# Substitutions in a nanobody modelled against an integron gene cassette protein

The target is a bacterial integron gene cassette protein.

Target sequence: MTNFTSRELSKHERWVIAYEELVASLTDGFDMSIYEYTNDVSCRQRLEDERTEPGVQELWQRVELADSRLQEILRPTKRCIHGSYPPECFWYWGYPPNSPELESDLKAIDAL

Starting nanobody, numbered sequentially along the chain: QVQLVESGGGSVQAGGSLRLSCAASGKILNFFTVGWFRQAPGKEREGVAALSVFFDSTYYADSVKGRFTVSLDNAKNTVYLQMNSLKPEDTALYYCAAARRYNKRRLLPSSYDYWGQGTQVTVSA

Here is the predicted structure of the unmutated complex.
């Protein structure tokens, strides 16, 4: 099913779809910089920030499944790679394998 | 069929500002990404800025970071490119483009499905 149906998706549905698509794409690595990577993973932070909203709660099982898949992919970093978030925000404390430009950027900020 | 129409181009002196608009025949919230591209005479089309609607995030070429801002006005179904501190090097035909599906490379022209006809921006020294 494409996400281009005639029905307008809610904000929260778009964030969950984006997160699911991102996680699926990371199984093959990530071929861009830390700038693109942190911009993409921040969709998960937006879901966290609105965790208590009914629209997010309705979709939380999908978020949990995507979280489980992402945690299997990510390798740890020594520090938060975006802003100042605690390690519980695991999407900011890891990086996918097969990501040479991102790895170079992470070394430059002493996160590897 | 999706139609994209750019407007807001024109001539301006270096240091000036312009705001480009991209109107779509379909609902912009249904696109995964809307991007702005430019092409100067004799050069390849290059990505300038992109708004990922589904990620609710923005992406900029290094040459325009801090000077250009892409945004969406959902009520007007319009994407804008605010261009500040313009330089002669920004002179180009500017295109709006849209992607139907997740496109990882947001500043790559081949990752976009629909294109406008372009609006000319000319920046004089």
């Amino acid at each position: 099913m494409t996400n281009f149906t005639s029905r307008e998706l809610s904000k929260h549905e778009r964030w969950v779809i984006a997160y699911e698509e991102l996680v699926a794409s990371l199984t093959d690595g990530f071929d861009m910089s830390i700038y693109e990577y942190t911009n993409d993973v921040s969709c998960r932070q937006r879901l966290e920030d609105e965790r208590t909203e009914p629209g997010v709660q309705e979709l939380w099982q999908r978020v949990e499944l995507a979280d489980s898949r992402l945690q299997e992919i990510l390798r740890p970093t020594k520090r938060c790679i975006h802003g100042s978030y605690p390690p519980e925000c695991f999407w900011y404390w890891g990086y996918p394998p097969n990501s040479p430009e991102l790895e170079s950027d992470l070394k430059a900020i002493d996160a590897l | 069929q999706v139609q994209l129409v750019e407007s807001g181009g024109g001539s301006v002196q270096a240091g000036g500002s312009l705001r480009l608009s991209c109107a779509a025949s379909g609902k912009i919230l249904n696109f995964f990404t809307v991007g702005w591209f430019r092409q100067a005479p004799g050069k390849e089309r290059e990505g300038v800025a992109a708004l990922s609607v589904f990620f609710d995030s923005t992406y900029y070429a290094d040459s325009v970071k801090g000077r250009f801002t892409v945004s969406l006005d959902n009520a007007k179904n319009t994407v804008y490119l605010q261009m500040n501190s313009l330089k002669p090097e920004d002179t180009a035909l500017y295109y709006c483009a849209a992607a139907r599906r997740y496109n990882k490379r947001r500043l790559l022209p081949s990752s976009y499905d629909y294109w406008g006809q372009g609006t000319q921006v000319t920046v004089s020294a």

All structures and binding effects described here are predicted by computation, and none has been measured.

1. Y102L, in CDR3 of the starting nanobody, gives a much poorer predicted binder. Tyr102 lies against Glu21, Leu22 and Ser25 on a target helix. Leucine reaches only Glu21, through packing and a backbone hydrogen bond, and the binder's nearby Lys104 loses contact with target Met32. The shorter side chain probably cannot cover the surface that the aromatic ring spans. The starting design remains the template for the next mutant.

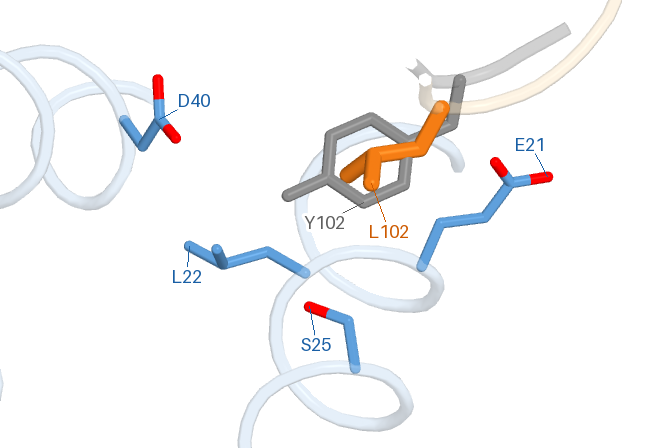
Y102L with target Glu21, Leu22, Ser25 and Asp40, showing the old side chain in gray, the new one in orange and target residues in blue. Only one of the repeated predictions is pictured each time, with dashes for its possible hydrogen bonds; the text counts only contacts that most of the models share.

2. F55M, in CDR2, leaves predicted binding about the same. Phe55 packs against target Ala18, Leu22, Asp40 and Cys43, and its backbone hydrogen-bonds to Arg46. Methionine preserves all of this except the Leu22 contact, so a flexible hydrophobic chain appears able to replace the ring. Elsewhere, binder Leu29 and Asn74 gain contacts with target Glu8, while those with Tyr35, Glu36 and Asn39 thin out. The template is unchanged.

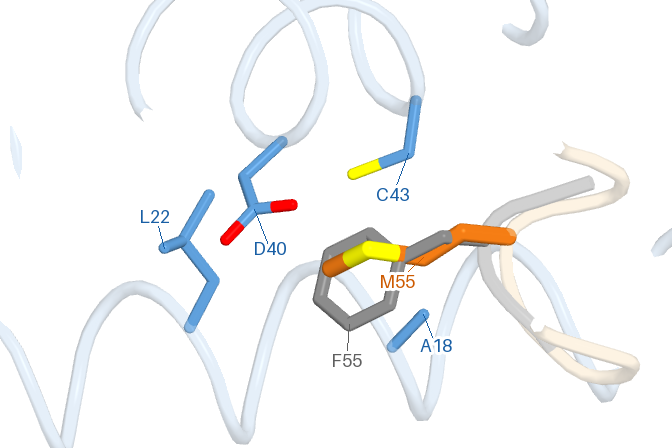
F55M with target Ala18, Leu22, Asp40 and Cys43.

3. The CDR3 substitution K104H has a neutral predicted effect. Lys104 rests on Phe30 and Met32 in a target loop. Histidine retains both contacts and adds a hydrogen bond to target Asp31, suggesting that a polar ring can serve here without lysine's full positive charge. Gains and losses elsewhere may offset each other, and the substitution is not kept.

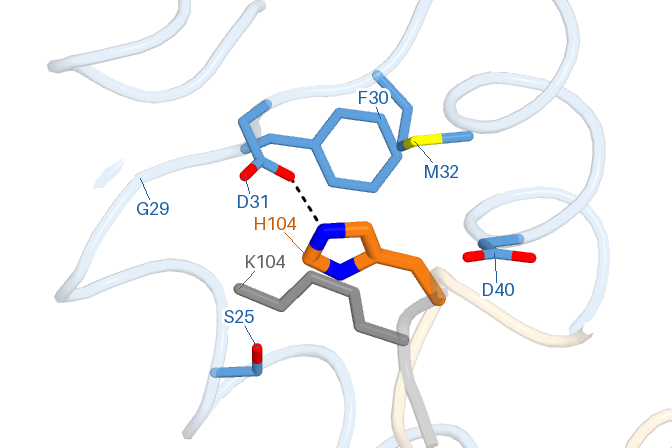
K104H with target Phe30, Asp31, Met32 and neighbouring residues.

4. With R105S, also in CDR3, the nanobody is less likely to bind, by the model. Arg105 forms a salt bridge with target Asp31 and packs against Met32. Serine is short and uncharged, so it loses the bridge and only grazes Met32. A new salt bridge between binder Arg101 and target Glu21 apparently fails to compensate. The template retains Arg105.

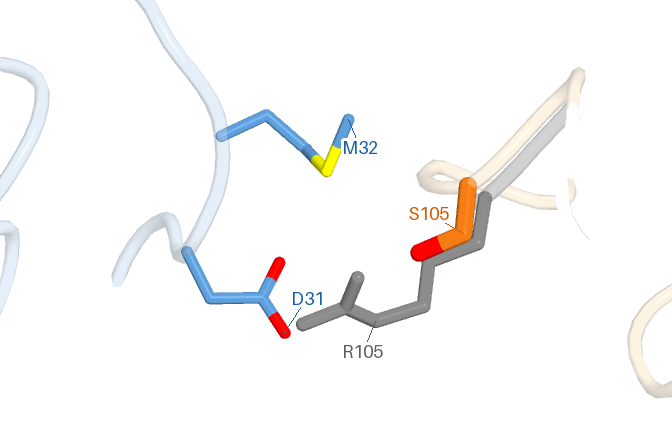
R105S with target Asp31 and Met32.

5. Combining D56Q in CDR2 with Y102Q in CDR3 is predicted to diminish binding sharply. In the template, Asp56 lies at the edge of target Trp15 and Arg46, while Tyr102 covers Glu21, Leu22 and Ser25. The mutant cannot be placed reliably on the target, so its contacts are unknown. Loss of the tyrosine ring is a plausible cause given mutant 1, but the two effects cannot be separated. Both substitutions are discarded.

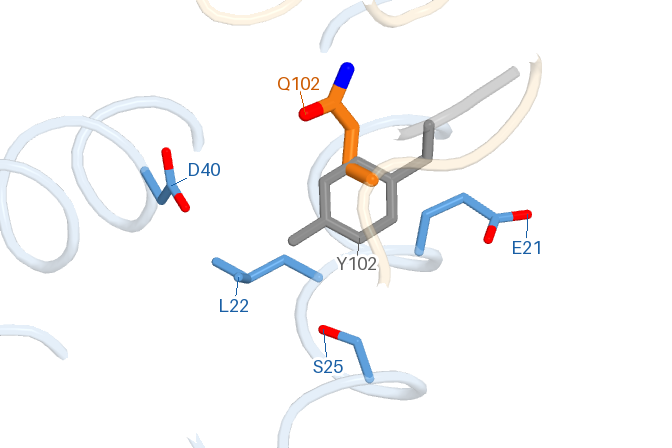
Y102Q with target Glu21, Leu22, Ser25 and Asp40.

6. D56E alone makes little difference to predicted binding. Glutamate is one methylene longer than aspartate, and it turns a marginal contact with target Trp15 into packing and a hydrogen bond. Meanwhile, binder Thr58 and Tyr59 lose their contacts with target Asn39, and framework Lys65 leaves target Tyr35. The local gain brings no net advantage, and the template stays as it is.

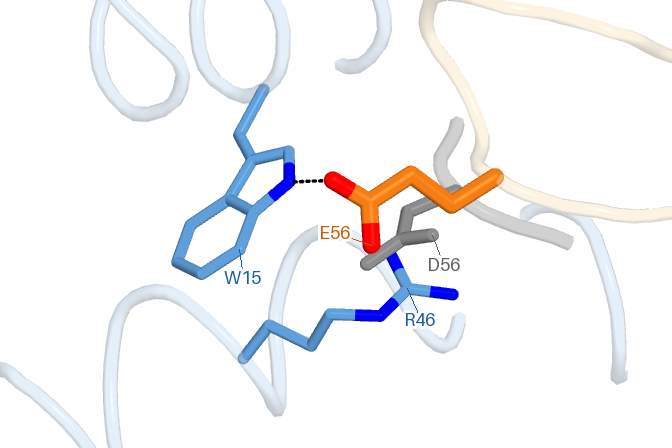
D56E with target Trp15 and Arg46.

7. V53I, in CDR2, yields a better predicted binder. Valine and isoleucine both make only slight contact with target Arg14, so direct contacts do not explain the gain. The extra carbon may adjust how the loop sits. Elsewhere, binder Leu29 and Asn74 engage target Glu8 and Arg101 forms a salt bridge with target Glu21, while contacts with Tyr35, Glu36 and Asn39 are lost. Similar shifts occur in mutants that do not improve. The V53I mutant becomes the template.

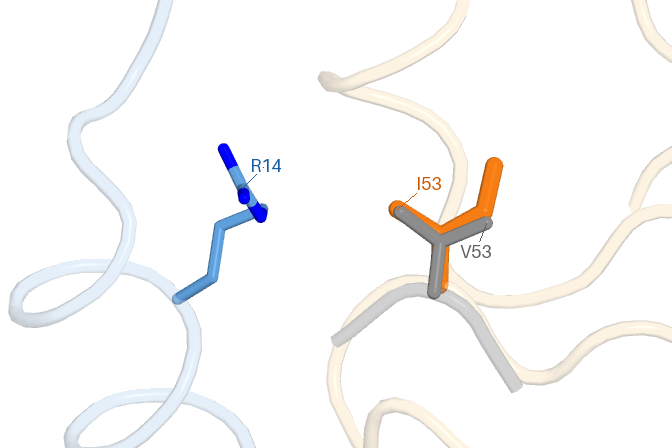
V53I with target Arg14.

8. Predicted binding is weaker when F55Y is added to this template. Tyrosine still packs against target Ala18, Asp40 and Cys43, and it gains a hydrogen bond to the Ala18 backbone. However, the Leu22 contact and the hydrogen bond from the binder backbone to Arg46 both disappear. Making room for the hydroxyl may displace the residue within a site better suited to a nonpolar side chain. Phe55 is retained.

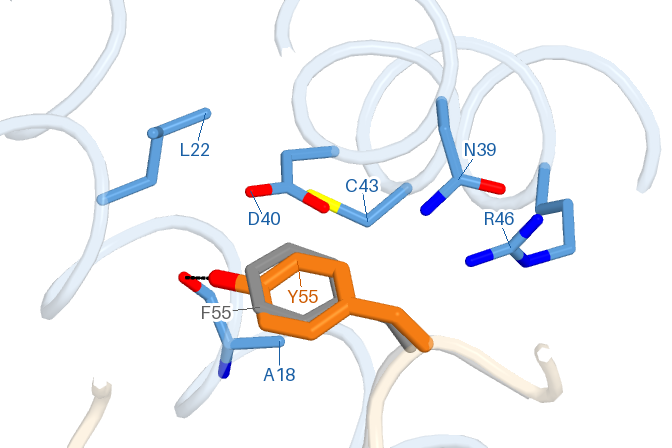
F55Y with target Ala18, Leu22, Asp40, Cys43, Arg46 and nearby Asn39.

9. For K104L, the predicted effect is negative. In the current template, Lys104 packs against target Phe30 and hydrogen-bonds to the backbone of Gly29. Leucine packs more widely, against Phe30, Asp31 and Met32, but its side chain cannot form a hydrogen bond. Since histidine is tolerated in mutant 3, this target loop seems to favor a polar group over additional hydrophobic contact. The template keeps its lysine.

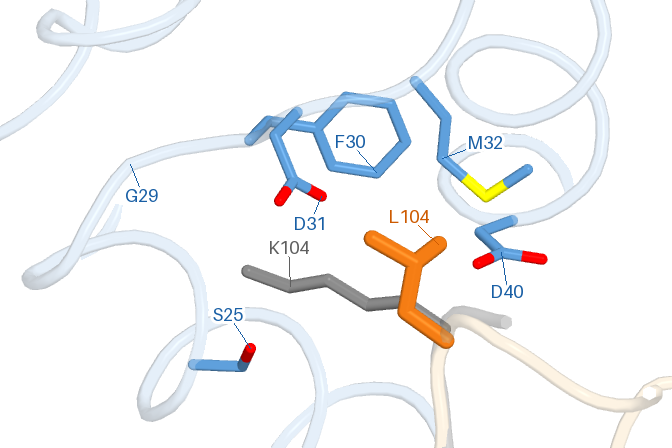
K104L with target Gly29, Phe30, Asp31, Met32 and neighbouring residues.

10. The F55I mutant is a poorer predicted binder than the template. Isoleucine maintains the backbone hydrogen bond to target Arg46 and the packing against Asp40, but no longer reaches Ala18, Leu22 or Cys43. Hydrophobicity alone is evidently insufficient. A short side chain that branches close to the backbone probably cannot extend across the site as phenylalanine and methionine do. The substitution is dropped.

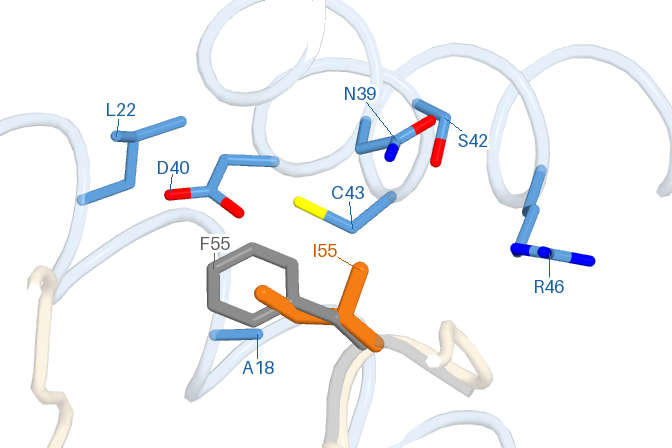
F55I with target Ala18, Leu22, Asp40, Cys43, Arg46 and neighbouring residues.

11. Y102S is predicted to diminish binding. In this template, Tyr102 packs against target Glu21, Leu22, Ser25 and Asp40, with a side-chain hydrogen bond to Asp40 and a backbone hydrogen bond to Glu21. Serine offers only a hydrogen bond to Glu21, and binder Phe32 also loses its packing against target Ala18 and Glu21. A hydroxyl seems inadequate without the ring that fills the space and carries it to Asp40. Tyr102 stays.

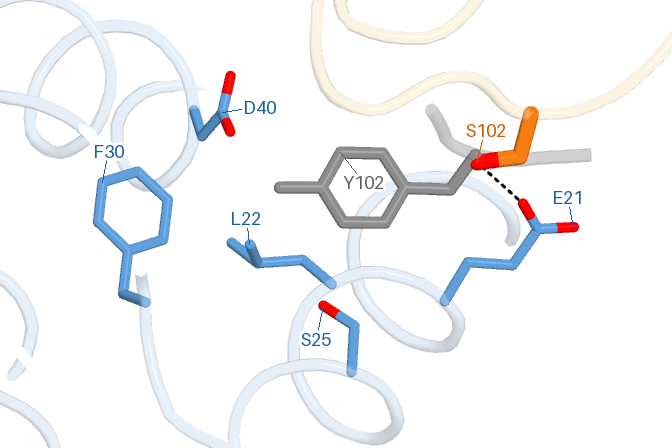
Y102S with target Glu21, Leu22, Ser25, Phe30 and Asp40.

12. Y102T makes the nanobody far less likely to bind, by the model. Of the tyrosine's contacts, threonine retains only the packing against target Glu21. Binder Lys104 also comes away from target Gly29 and Phe30, which suggests that the disturbance spreads along CDR3. This may be why the predicted penalty exceeds that of serine, although the contacts do not settle the point. The template is unchanged.

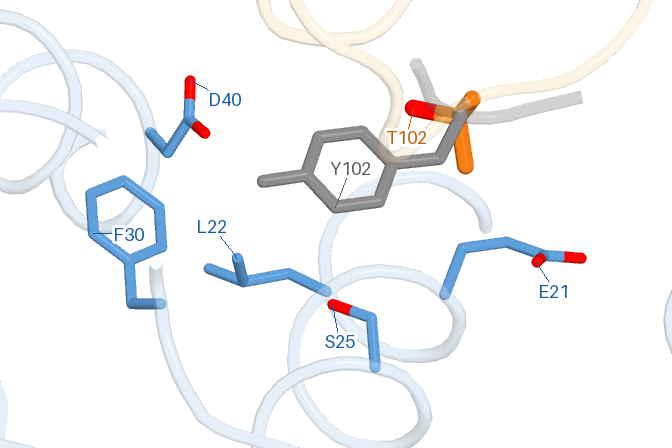
Y102T with target Glu21, Leu22, Ser25, Phe30 and Asp40.

13. When Y102L is made on the V53I template, predicted binding is much weaker. Leucine packs only against target Glu21, giving up Leu22, Ser25 and Asp40 along with the hydrogen bonds, and binder Lys104 leaves target Phe30. The result agrees with mutant 1. Neither a medium-sized aliphatic side chain nor a small polar one appears to match tyrosine's combination of breadth and reach, so leucine is not kept.

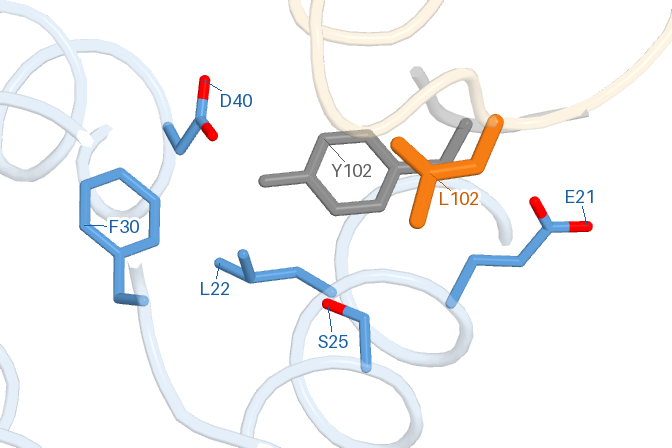
Y102L with target Glu21, Leu22, Ser25, Phe30 and Asp40.

14. F55M on the V53I template is predicted to boost binding. Methionine gives up target Leu22 but retains both the packing against Ala18, Asp40 and Cys43 and the backbone hydrogen bond to Arg46, whereas tyrosine and isoleucine each lose part of that set. No contact is gained, and binder Phe32 leaves target Glu21, so the contacts do not account for the improvement. The flexible chain may fit more comfortably beside a loop bearing Ile53, since the same substitution is neutral in mutant 2. The template now carries V53I and F55M.

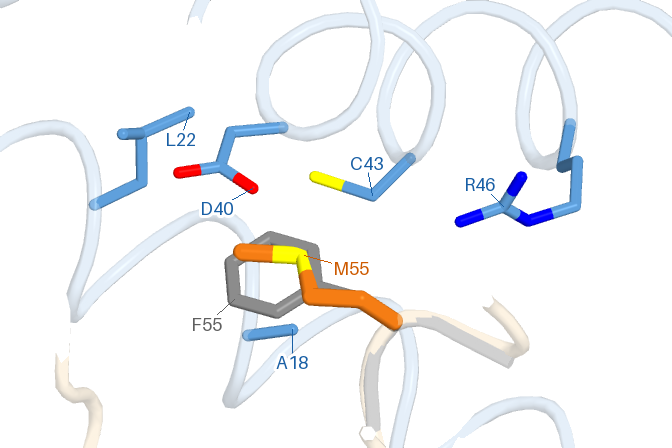
F55M with target Ala18, Leu22, Asp40, Cys43 and Arg46.

15. The CDR1 substitution L29S leaves the likelihood of binding essentially unchanged, by the model. Leu29 packs against target Glu8 and Arg14, whereas serine scarcely reaches either, and the rest of the interface holds. Contact between leucine and these charged, flexible side chains apparently contributes little. With no predicted gain, the template keeps Leu29.

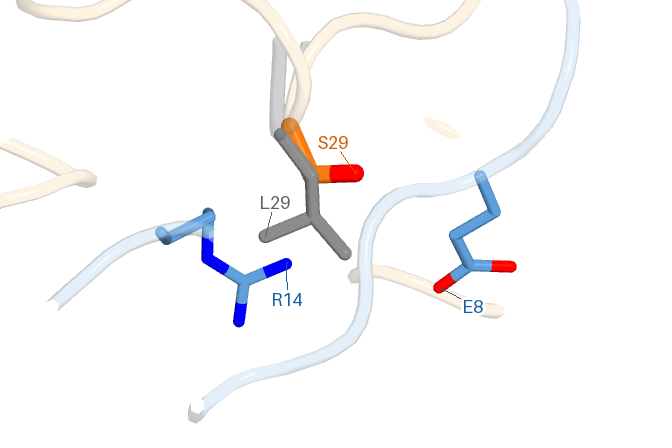
L29S with target Glu8 and Arg14.

16. Together, L29E and Y102L have a strongly negative predicted effect. Glu29 leaves target Glu8 and Arg14 and only brushes Asn3. Leu102 packs against target Glu21 and Leu22 but loses Ser25, Asp40 and the tyrosine's hydrogen bonds. The nanobody shifts on the target, bringing binder Ala24 and Phe31 against target Phe4 and taking Lys104 off target Phe30. Y102L alone carries a large predicted penalty on earlier templates, so any separate cost of Glu29 is unresolved. Neither substitution is kept.

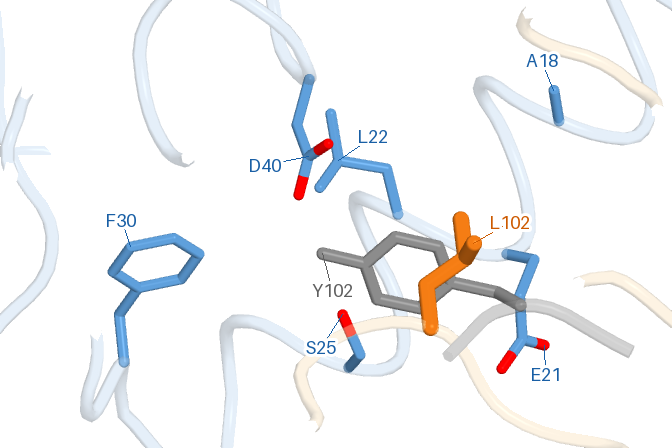
Y102L with target Glu21, Leu22, Ser25, Asp40 and neighbouring residues.

17. The pair D56E and S111A gives stronger predicted binding. Asp56 barely reaches target Trp15 and Arg46, whereas Glu56 packs against both, hydrogen-bonds to Trp15 and forms a salt bridge with Arg46. Position 111, in CDR3, has no stable target contact as either serine or alanine. Elsewhere, binder Phe31 gains packing against target Phe4, while Arg105 loses target Met32 and a hydrogen bond to the Asp31 backbone. The new salt bridge is a plausible source of the gain, but D56E alone is neutral on the starting design and S111A is not tested separately, so neither can be credited. Both are carried forward.

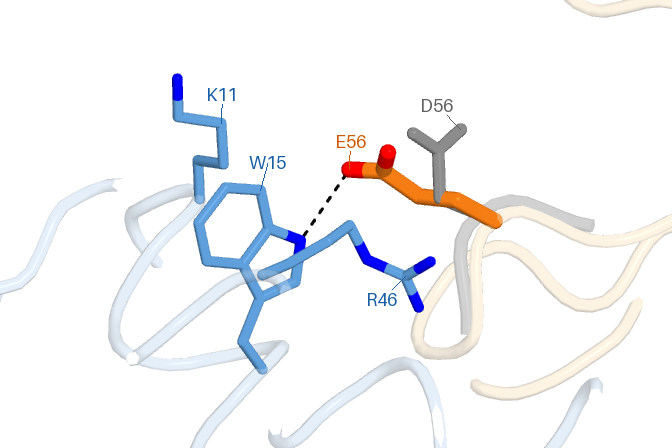
D56E with target Lys11, Trp15 and Arg46.

The best design overall is mutant 17, which carries V53I, F55M, D56E and S111A. It is a far better predicted binder than the starting nanobody, and its interface is modelled with confidence.

Final sequence: QVQLVESGGGSVQAGGSLRLSCAASGKILNFFTVGWFRQAPGKEREGVAALSIFMESTYYADSVKGRFTVSLDNAKNTVYLQMNSLKPEDTALYYCAAARRYNKRRLLPSAYDYWGQGTQVTVSA

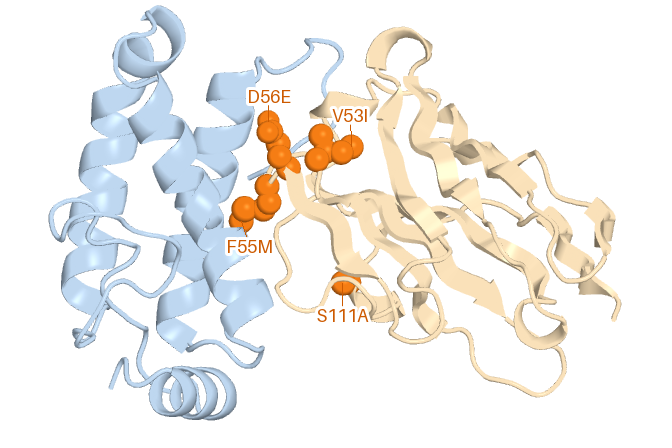
The final complex, with the target in pale blue, the binder in pale orange and the side chains that differ from the start as orange spheres.

Against this target, the predictions most clearly favor tyrosine at binder position 102, where the ring covers target Glu21, Leu22 and Ser25 and the hydroxyl reaches Asp40. At position 55 they favor a long nonpolar side chain spanning target Ala18, Asp40 and Cys43, with the backbone bonded to Arg46. Phenylalanine serves, and methionine is preferred once Ile53, itself a predicted gain, is present. The target loop from Gly29 to Met32 suits a hydrogen-bonding residue at binder position 104, either lysine or histidine, and an arginine at 105 to pair with Asp31. Glutamate at 56 complements target Trp15 and Arg46, although its predicted benefit appears only alongside the other retained substitutions.

Binder Phe54, Tyr59 and Arg106 also contribute contacts, the first with target Leu9, Arg14 and Ile17 and the other two with Asp40, but their requirements are untested. Position 29 tolerates serine. The predictions argue against smaller, nonaromatic residues at 102, tyrosine or isoleucine at 55, leucine at 104, and trading the long, charged side chain at 105 for serine.